Side-chain edits in a minibinder against an ArsR family regulator

Target, a DNA-binding transcriptional regulator of the ArsR family: MSSQQVNGSTDADSSAEGSDDDRVFKALANSTRRRMLDALKSGSCSTGQLCEHFPELDRTTVLQHLRVLERAGLVIGTRIGRERHLTLAPLPIKRIHDRWIGEYARAAVELLEELDSE

Starting binder, 78 residues: NEDREELKRLLKSAIKEPVELPLSALDRARRRRPSPRKIERIEKSVKKILERAEEDMEDLDEAMERAFEREEEEEEEQ

Predicted complex (target, then binder):
């Protein structure tokens, strides 16, 4: 029962072929991880500071979520001194936007300007 | 699962909400009796935008379903 669609569809060596998008979608499909990304919009923080921002979660749970975000390329860790600092990496979200969502707000503005040109 | 459905609604709304603004403006413009050629051109543009938006939402759905199927595969392998 290893299903054919599961086995053949991952083609795991092709990192540009949507497995990157797959990881981004999986990372975003969790409200806690989206709140963690929101926390990083204000600026980078250390791993300890991120844990303090979510006191309702134990540290192991925060680190597991962090690993998912890092695998998706949404968070980058850099060692500064004794601490690991985490920074939001927006490129994978921009790629989701450009590939799957588009520029409908811009198109709407341009059409509205044409309508009002009398 | 509720997290997955919430993400789908969130991302599809980024396509749908901007498109509703030109639709309401076109309805308003029709009441002002614009030239037939101008209104026809704008209607054609709106139609193209709506068709593309539907295609993009279908493509987005398929991409997300594929991602979630891969997650299920990983859970089965433990």
């Amino acid at each position: 029962m290893s299903s054919q669609q599961v086995n053949g569809s991952t083609d795991a060596d092709s990192s540009a072929e949507g497995s990157d998008d797959d990881r981004v979608f999986k990372a975003l499909a969790n409200s806690t991880r989206r709140r963690m990304l929101d926390a990083l919009k204000s600026g980078s923080c250390s791993t300890g500071q991120l844990c303090e921002h979510f006191p309702e979660l134990d540290r192991t749970t925060v680190l597991q979520h962090l690993r998912v975000l890092e695998r998706a390329g949404l968070v980058i860790g850099t060692r500064i001194g004794r601490e690991r600092h985490l920074t939001l990496a927006p490129l994978p979200i921009k790629r989701i936007h450009d590939r799957w969502i588009g520029e409908y707000a811009r198109a709407a503005v341009e059409l509205l300007e044409e309508l009002d040109s009398e | 699962n509720e997290d997955r459905e919430e993400l789908k609604r969130l991302l599809k709304s980024a396509i749908k909400e901007p498109v509703e603004l030109p639709l309401s403006a076109l309805d308003r413009a029709r009441r002002r009796r614009p030239s037939p050629r101008k209104i026809e051109r704008i209607e054609k543009s709106v139609k193209k935008i709506l068709e593309r938006a539907e295609e993009d939402m279908e493509d987005l759905d398929e991409a997300m379903e594929r991602a979630f199927e891969r997650e299920e595969e990983e859970e089965e392998e433990q």

The binder's two helices cover two largely helical stretches of the target. One presents Phe25, Leu28 and Ala29 among the charged Asp22, Lys26 and Arg34. The other runs from Trp100, Ile101 and Tyr104 to Glu114 and Leu115. All structures, and all gains or losses in binding, are computed rather than measured. Each mutant derives from the incumbent, the best design so far. Residues belong to the binder unless assigned to the target.

1. Arg28→Met/Arg52→Lys/Glu75→Asp alters two residues without stable contacts and Arg52, whose backbone hydrogen-bonds to target Tyr104. Predicted binding weakens relative to the incumbent. Met28 reaches target Leu115, Lys52 keeps the bond and packs against that tyrosine, and Asp75 stays free. These contacts do not explain the loss.

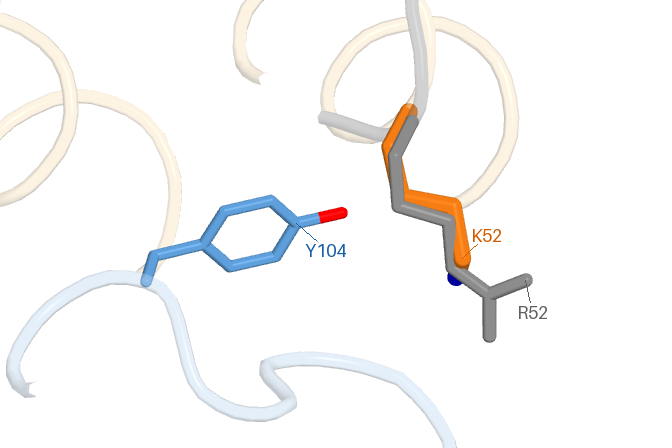
Arg52→Lys beside target Tyr104, with the old side chain gray, the new one orange and the target blue. These views use one predicted model apiece and draw its polar contacts as dashes; the text goes by what most predictions agree on, which may be fewer bonds.

2. Asp59→Ala trims a second-helix residue lying against target Trp100. This mutant's engagement is expected to fade. Alanine still touches the tryptophan, so the carboxylate or the extra bulk may contribute something a methyl group cannot.

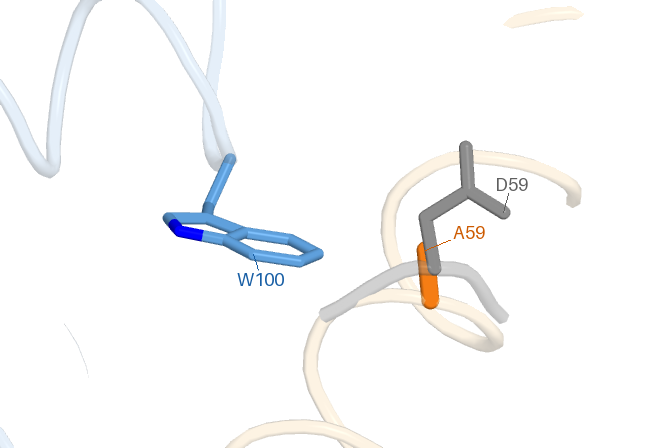
Asp59→Ala beside target Trp100.

3. Ile49→Val/Arg66→Asn/Glu76→Pro changes a second-helix contact with target Tyr104, an arginine grazing target Asp22, and a free tail residue. In a word, the prediction is better, and all three edits are kept. Val49 touches target Tyr104 and Ala107, Asn66 is free, and Pro76 meets target Gln64 and His65. Arg52 gains a salt bridge to target Glu103, while target Lys26 loses its packing with Glu71 and bridge to Glu74. A rigid proline may settle the tail, though no edit is isolated.

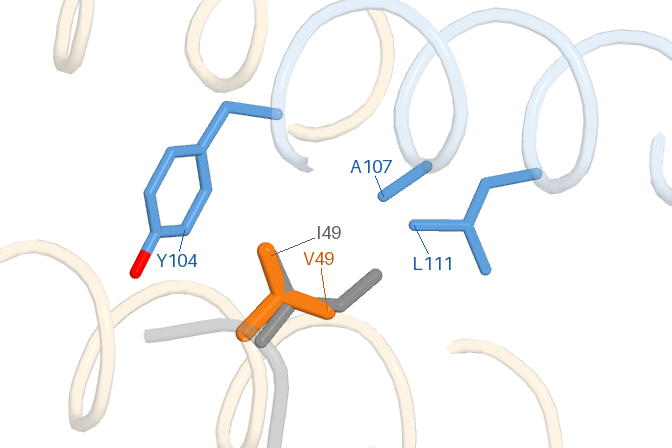
Ile49→Val with target Tyr104, Ala107 and Leu111.

4. Ala25→Ile enlarges a first-helix residue that skims target Leu112 and Leu115. Engineered into the incumbent, it loosens modelled binding. Isoleucine contacts target Ala108, Leu111 and Leu112, but Val49 leaves target Ala107. The branched side chain may shift the neighbouring packing.

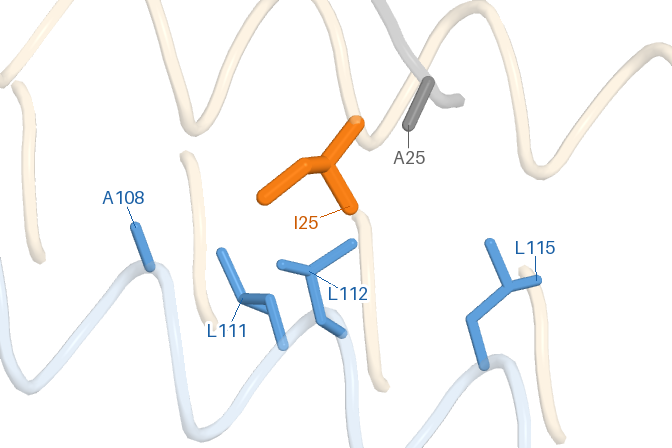
Ala25→Ile among target Ala108, Leu111, Leu112 and Leu115.

5. Arg41→Lys/Asp59→Glu/Arg70→Gly affects second-helix residues that respectively pair with target Glu114, touch target Trp100 and pair with target Asp22. Computed binding is essentially unchanged, and the incumbent stays. Both arginine salt bridges vanish, while Glu59 forms one with target Arg99. Either the new pair compensates or the old ones contribute little.

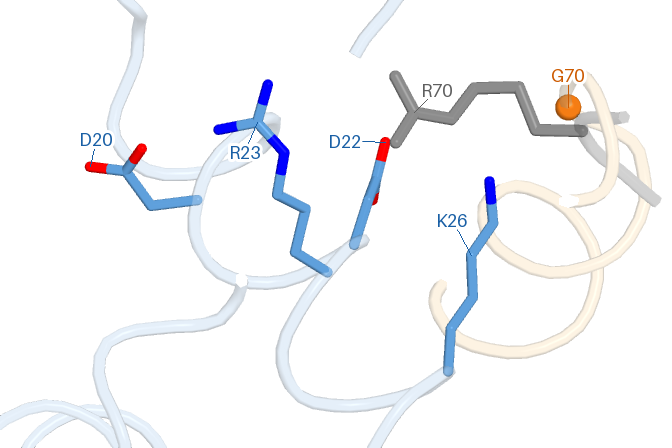
Arg70→Gly near target Asp22, Arg23 and Lys26.

6. Asp3→Glu/Leu21→Phe/Val49→Tyr replaces an aspartate against target Ala29 and Asn30, a leucine brushing target Leu112, and the valine on target Tyr104 and Ala107. Predicted engagement declines. Glu3 trades target Ala29 for a hydrogen bond to the target's Ser31 backbone, and both new rings pack against their predecessors' partners. Ile15 loses target Ile101 and Val46 loses target Leu111, suggesting that added bulk displaces the helices.

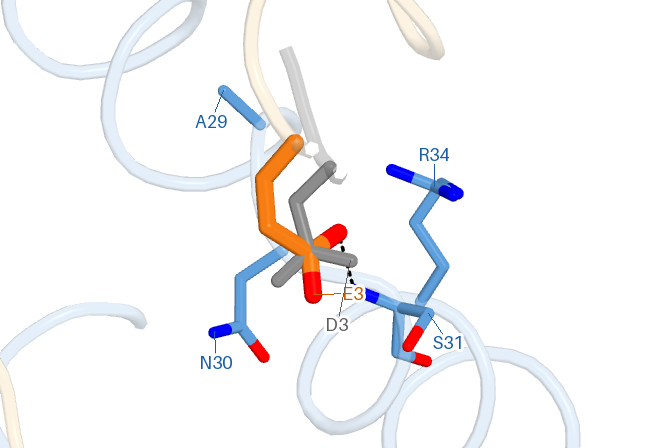
Asp3→Glu with target Ala29, Asn30, Ser31 and Arg34.

7. Leu7→Met/Leu11→Ile/Arg70→Met changes the partner of target Asp22 and two first-helix leucines on target Phe25, with Leu7 also touching target Leu28 and Ala29. In short, the prediction is far worse. The binder cannot be placed reliably, so its contacts are unknown. Because mutant 5 tolerates losing Arg70, reshaping the leucines is the likelier cause.

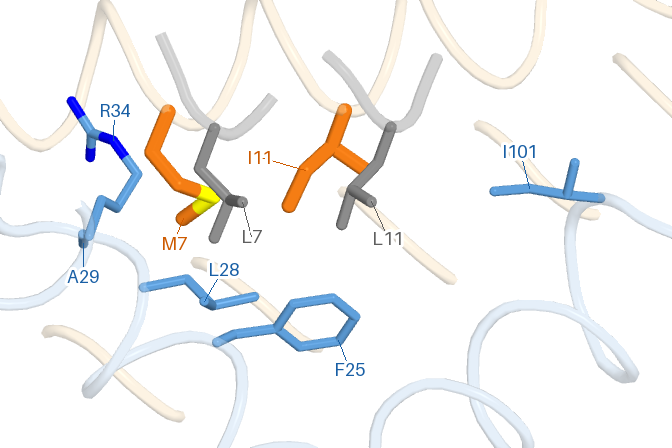
Leu7→Met/Leu11→Ile near target Phe25, Leu28 and Ala29.

8. Pro22→Met replaces a first-helix proline against target Ala108, Leu111 and Leu112. Built into the incumbent, it tightens predicted binding and is carried forward. Met22 covers target Ala107, Ala108 and Leu111, and binder Ala29 and Ala63 gain target Leu115 and Phe25, although Val46, Val49 and Arg52 lose contacts. Flexible, nonpolar methionine probably suits this shallow hydrophobic surface, and it restores the backbone NH that proline denies a helix.

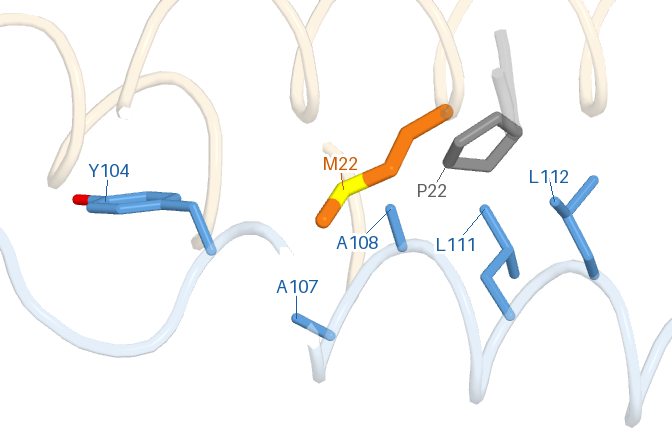
Pro22→Met among target Ala107, Ala108, Leu111 and Leu112.

9. Glu74→Asp shortens a tail residue that just reaches target Val68. Modelled binding is about the same, and the edit is not kept. Asp74 has no lasting partner, consistent with a peripheral position.

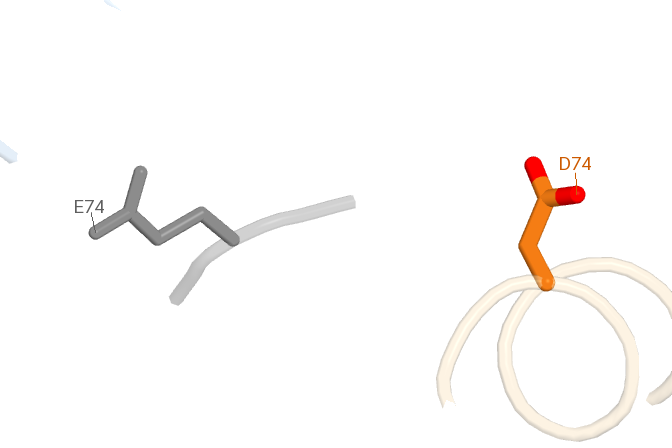
Glu74→Asp, with the old binder laid onto the new pose and no target residue close enough to draw.

10. Ser13→Asn/Arg70→Lys/Glu71→Tyr involves a serine without stable contacts, the arginine paired with target Asp22, and a loop glutamate whose backbone bonds to target Lys26. Engagement is predicted to intensify, making this the incumbent. Asn13 stays free, Lys70 retains the salt bridge, and Tyr71 lies across target Asp22, Arg23 and Lys26. Arg52 regains target Glu103, while Ala63 leaves target Phe25. Ring packing against the aliphatic parts of charged side chains plausibly helps, but the edits are not separated.

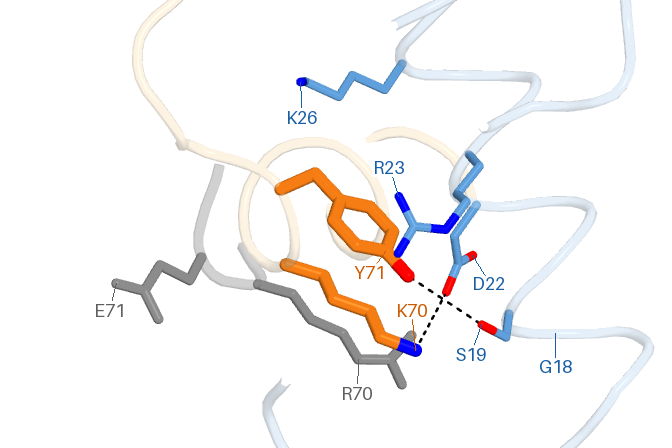
Arg70→Lys/Glu71→Tyr with target Asp22, Arg23 and Lys26.

11. Arg37→Glu/Leu50→Ser/Glu75→Asp alters two second-helix residues outside the interface and a glutamate now bridging to target Lys26 and Arg33. The computed verdict is roughly neutral, so the incumbent remains. Asp75 keeps both bridges, though Gln78 loses its backbone bond to target His65. Charge may matter more than length at position 75.

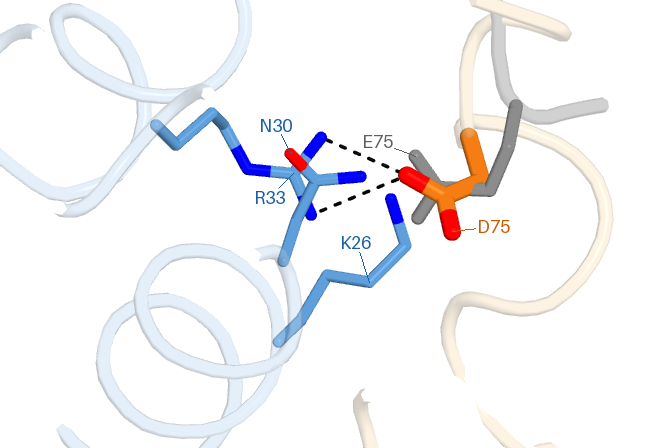
Glu75→Asp with target Lys26, Asn30 and Arg33.

12. Arg52→Lys, now alone, replaces a residue that pairs with target Glu103 and bonds through its backbone to target Tyr104. Introduced into the incumbent, it approximately preserves predicted binding and is not adopted. Lysine reproduces these contacts. Together with mutant 11, this casts suspicion on Arg28→Met in mutant 1, although the backgrounds differ.

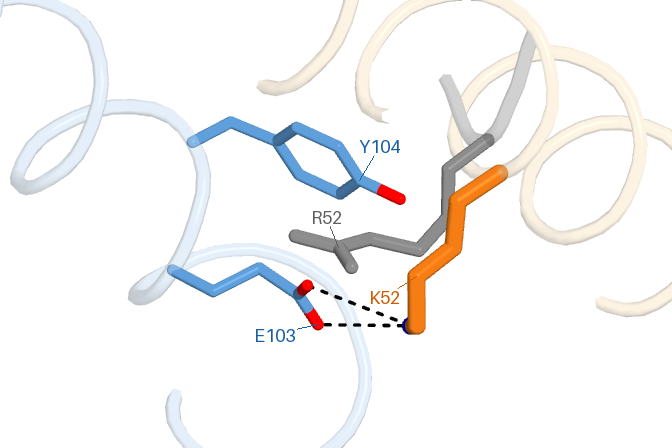
Arg52→Lys beside target Glu103 and Tyr104.

13. Leu11→Met/Ile15→Ser/Ile42→Thr changes the leucine on target Phe25, an isoleucine on target Ile101 and Tyr104, and another on target Leu111, Glu114 and Leu115. Computed binding is greatly weakened. No dependable arrangement of the complex emerges. Putting small polar groups on two hydrophobic patches is a plausible cause, though Met11 may share the blame.

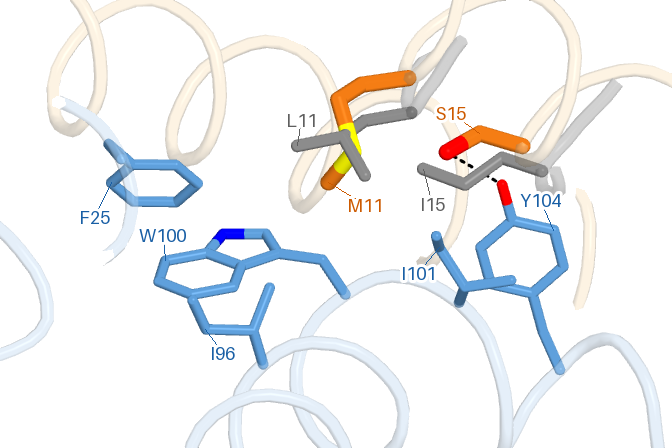
Leu11→Met/Ile15→Ser near target Phe25, Trp100, Ile101 and Tyr104.

14. Ala14→Val/Phe68→Ile/Tyr71→Phe edits an alanine on target Ile101, a ring on target Phe25, Lys26 and Ala29, and the tyrosine on target Asp22, Arg23 and Lys26. Expected engagement falls sharply. Val14 and Phe71 keep their partners, but Ile68 retains only target Ala29. Leu7, Ile15 and Lys70 lose packing with target Phe25, Ile101 and Asp22, respectively. Removing the ring at 68 may undo the cluster around target Phe25, or valine may crowd position 14.

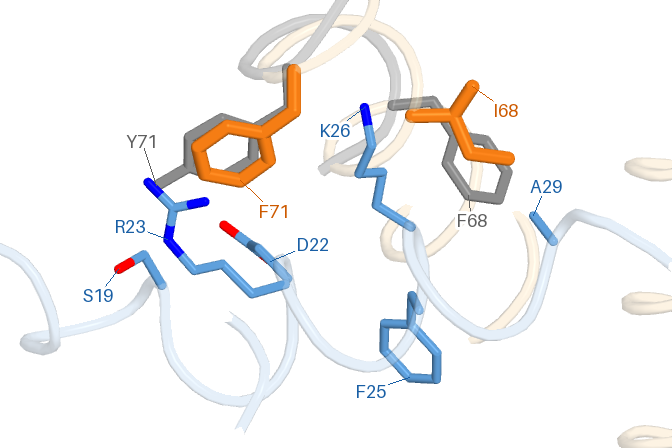
Phe68→Ile/Tyr71→Phe with target Asp22, Arg23, Phe25, Lys26 and Ala29.

15. Leu26→Phe/Arg28→Val/Tyr71→Gln changes residues grazing target Leu115 and Leu112, plus the tyrosine spanning target Asp22, Arg23 and Lys26. In the incumbent, these edits loosen modelled binding. Phe26 remains marginal, Val28 is free, and Gln71 offers only a backbone bond to target Lys26. Lost ring packing is a likely contributor, although replacing Arg28 may also count.

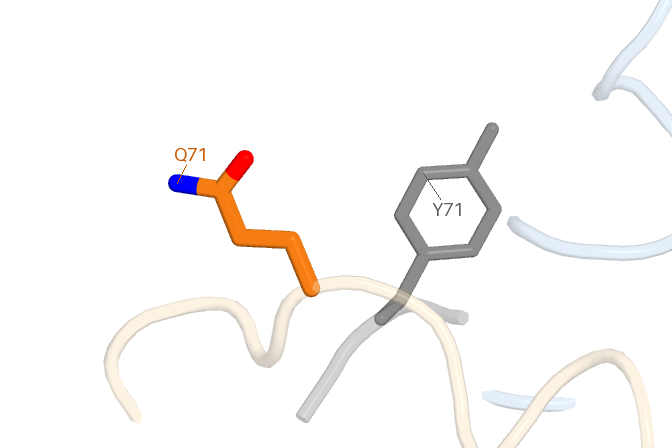
Tyr71→Gln, with the old binder superposed on the new pose and no target residue near enough to draw.

16. Pro18→Leu/Val19→Met/Arg28→Met replaces a first-helix proline on target Tyr104 and Ala105, and residues skimming target Tyr104 and Leu112. In a word, the prediction is worse. Leu18 keeps the proline's partners, Met19 is free, and Met28 reaches target Leu115. Ile15 loses target Ile101, and Lys38 its bond to the target's Glu114 backbone. Extra packing along the first helix may come at the expense of established contacts.

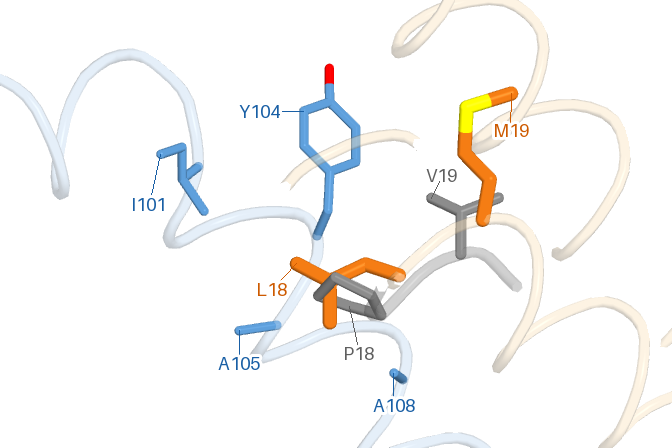
Pro18→Leu/Val19→Met with target Ile101, Tyr104, Ala105 and Ala108.

The best design is mutant 10, which carries Ser13→Asn/Pro22→Met/Ile49→Val/Arg66→Asn/Arg70→Lys/Glu71→Tyr/Glu76→Pro. Its interface is modelled with confidence, and it is predicted to bind far better than the starting design.

Final binder: NEDREELKRLLKNAIKEPVELMLSALDRARRRRPSPRKIERIEKSVKKVLERAEEDMEDLDEAMENAFEKYEEEEPEQ

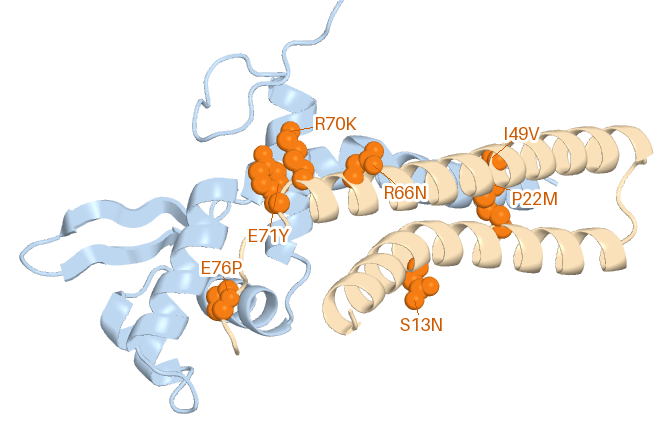
The final complex, with the target pale blue, the binder pale orange and side chains differing from the start as orange spheres.

The predictions favor a closely fitted hydrophobic face. Leu7, Leu11, Leu60, Met64 and Phe68 surround target Phe25; Ala14, Ile15, Pro18 and Val49 cover target Ile101 and Tyr104; and Met22 and Ile42 meet the surface around target Leu111. Single edits support methionine over proline at 22, a small alanine over isoleucine at 25, and aspartate over alanine at 59. Grouped edits suggest, less firmly, leucines at 7 and 11, nonpolar residues at 15 and 42, a compact one at 49, rings at 68 and 71, and proline at 76.

The charged rim appears more forgiving, accepting either arginine or lysine at 52 and 70 and either acid at 75. The changes to avoid are those that reshape the cluster around target Phe25, make the hydrophobic face polar, or add bulk merely to gain contacts. Replacing Arg28 also warrants caution, since every mutant that does so is predicted to bind more weakly, though none changes it alone.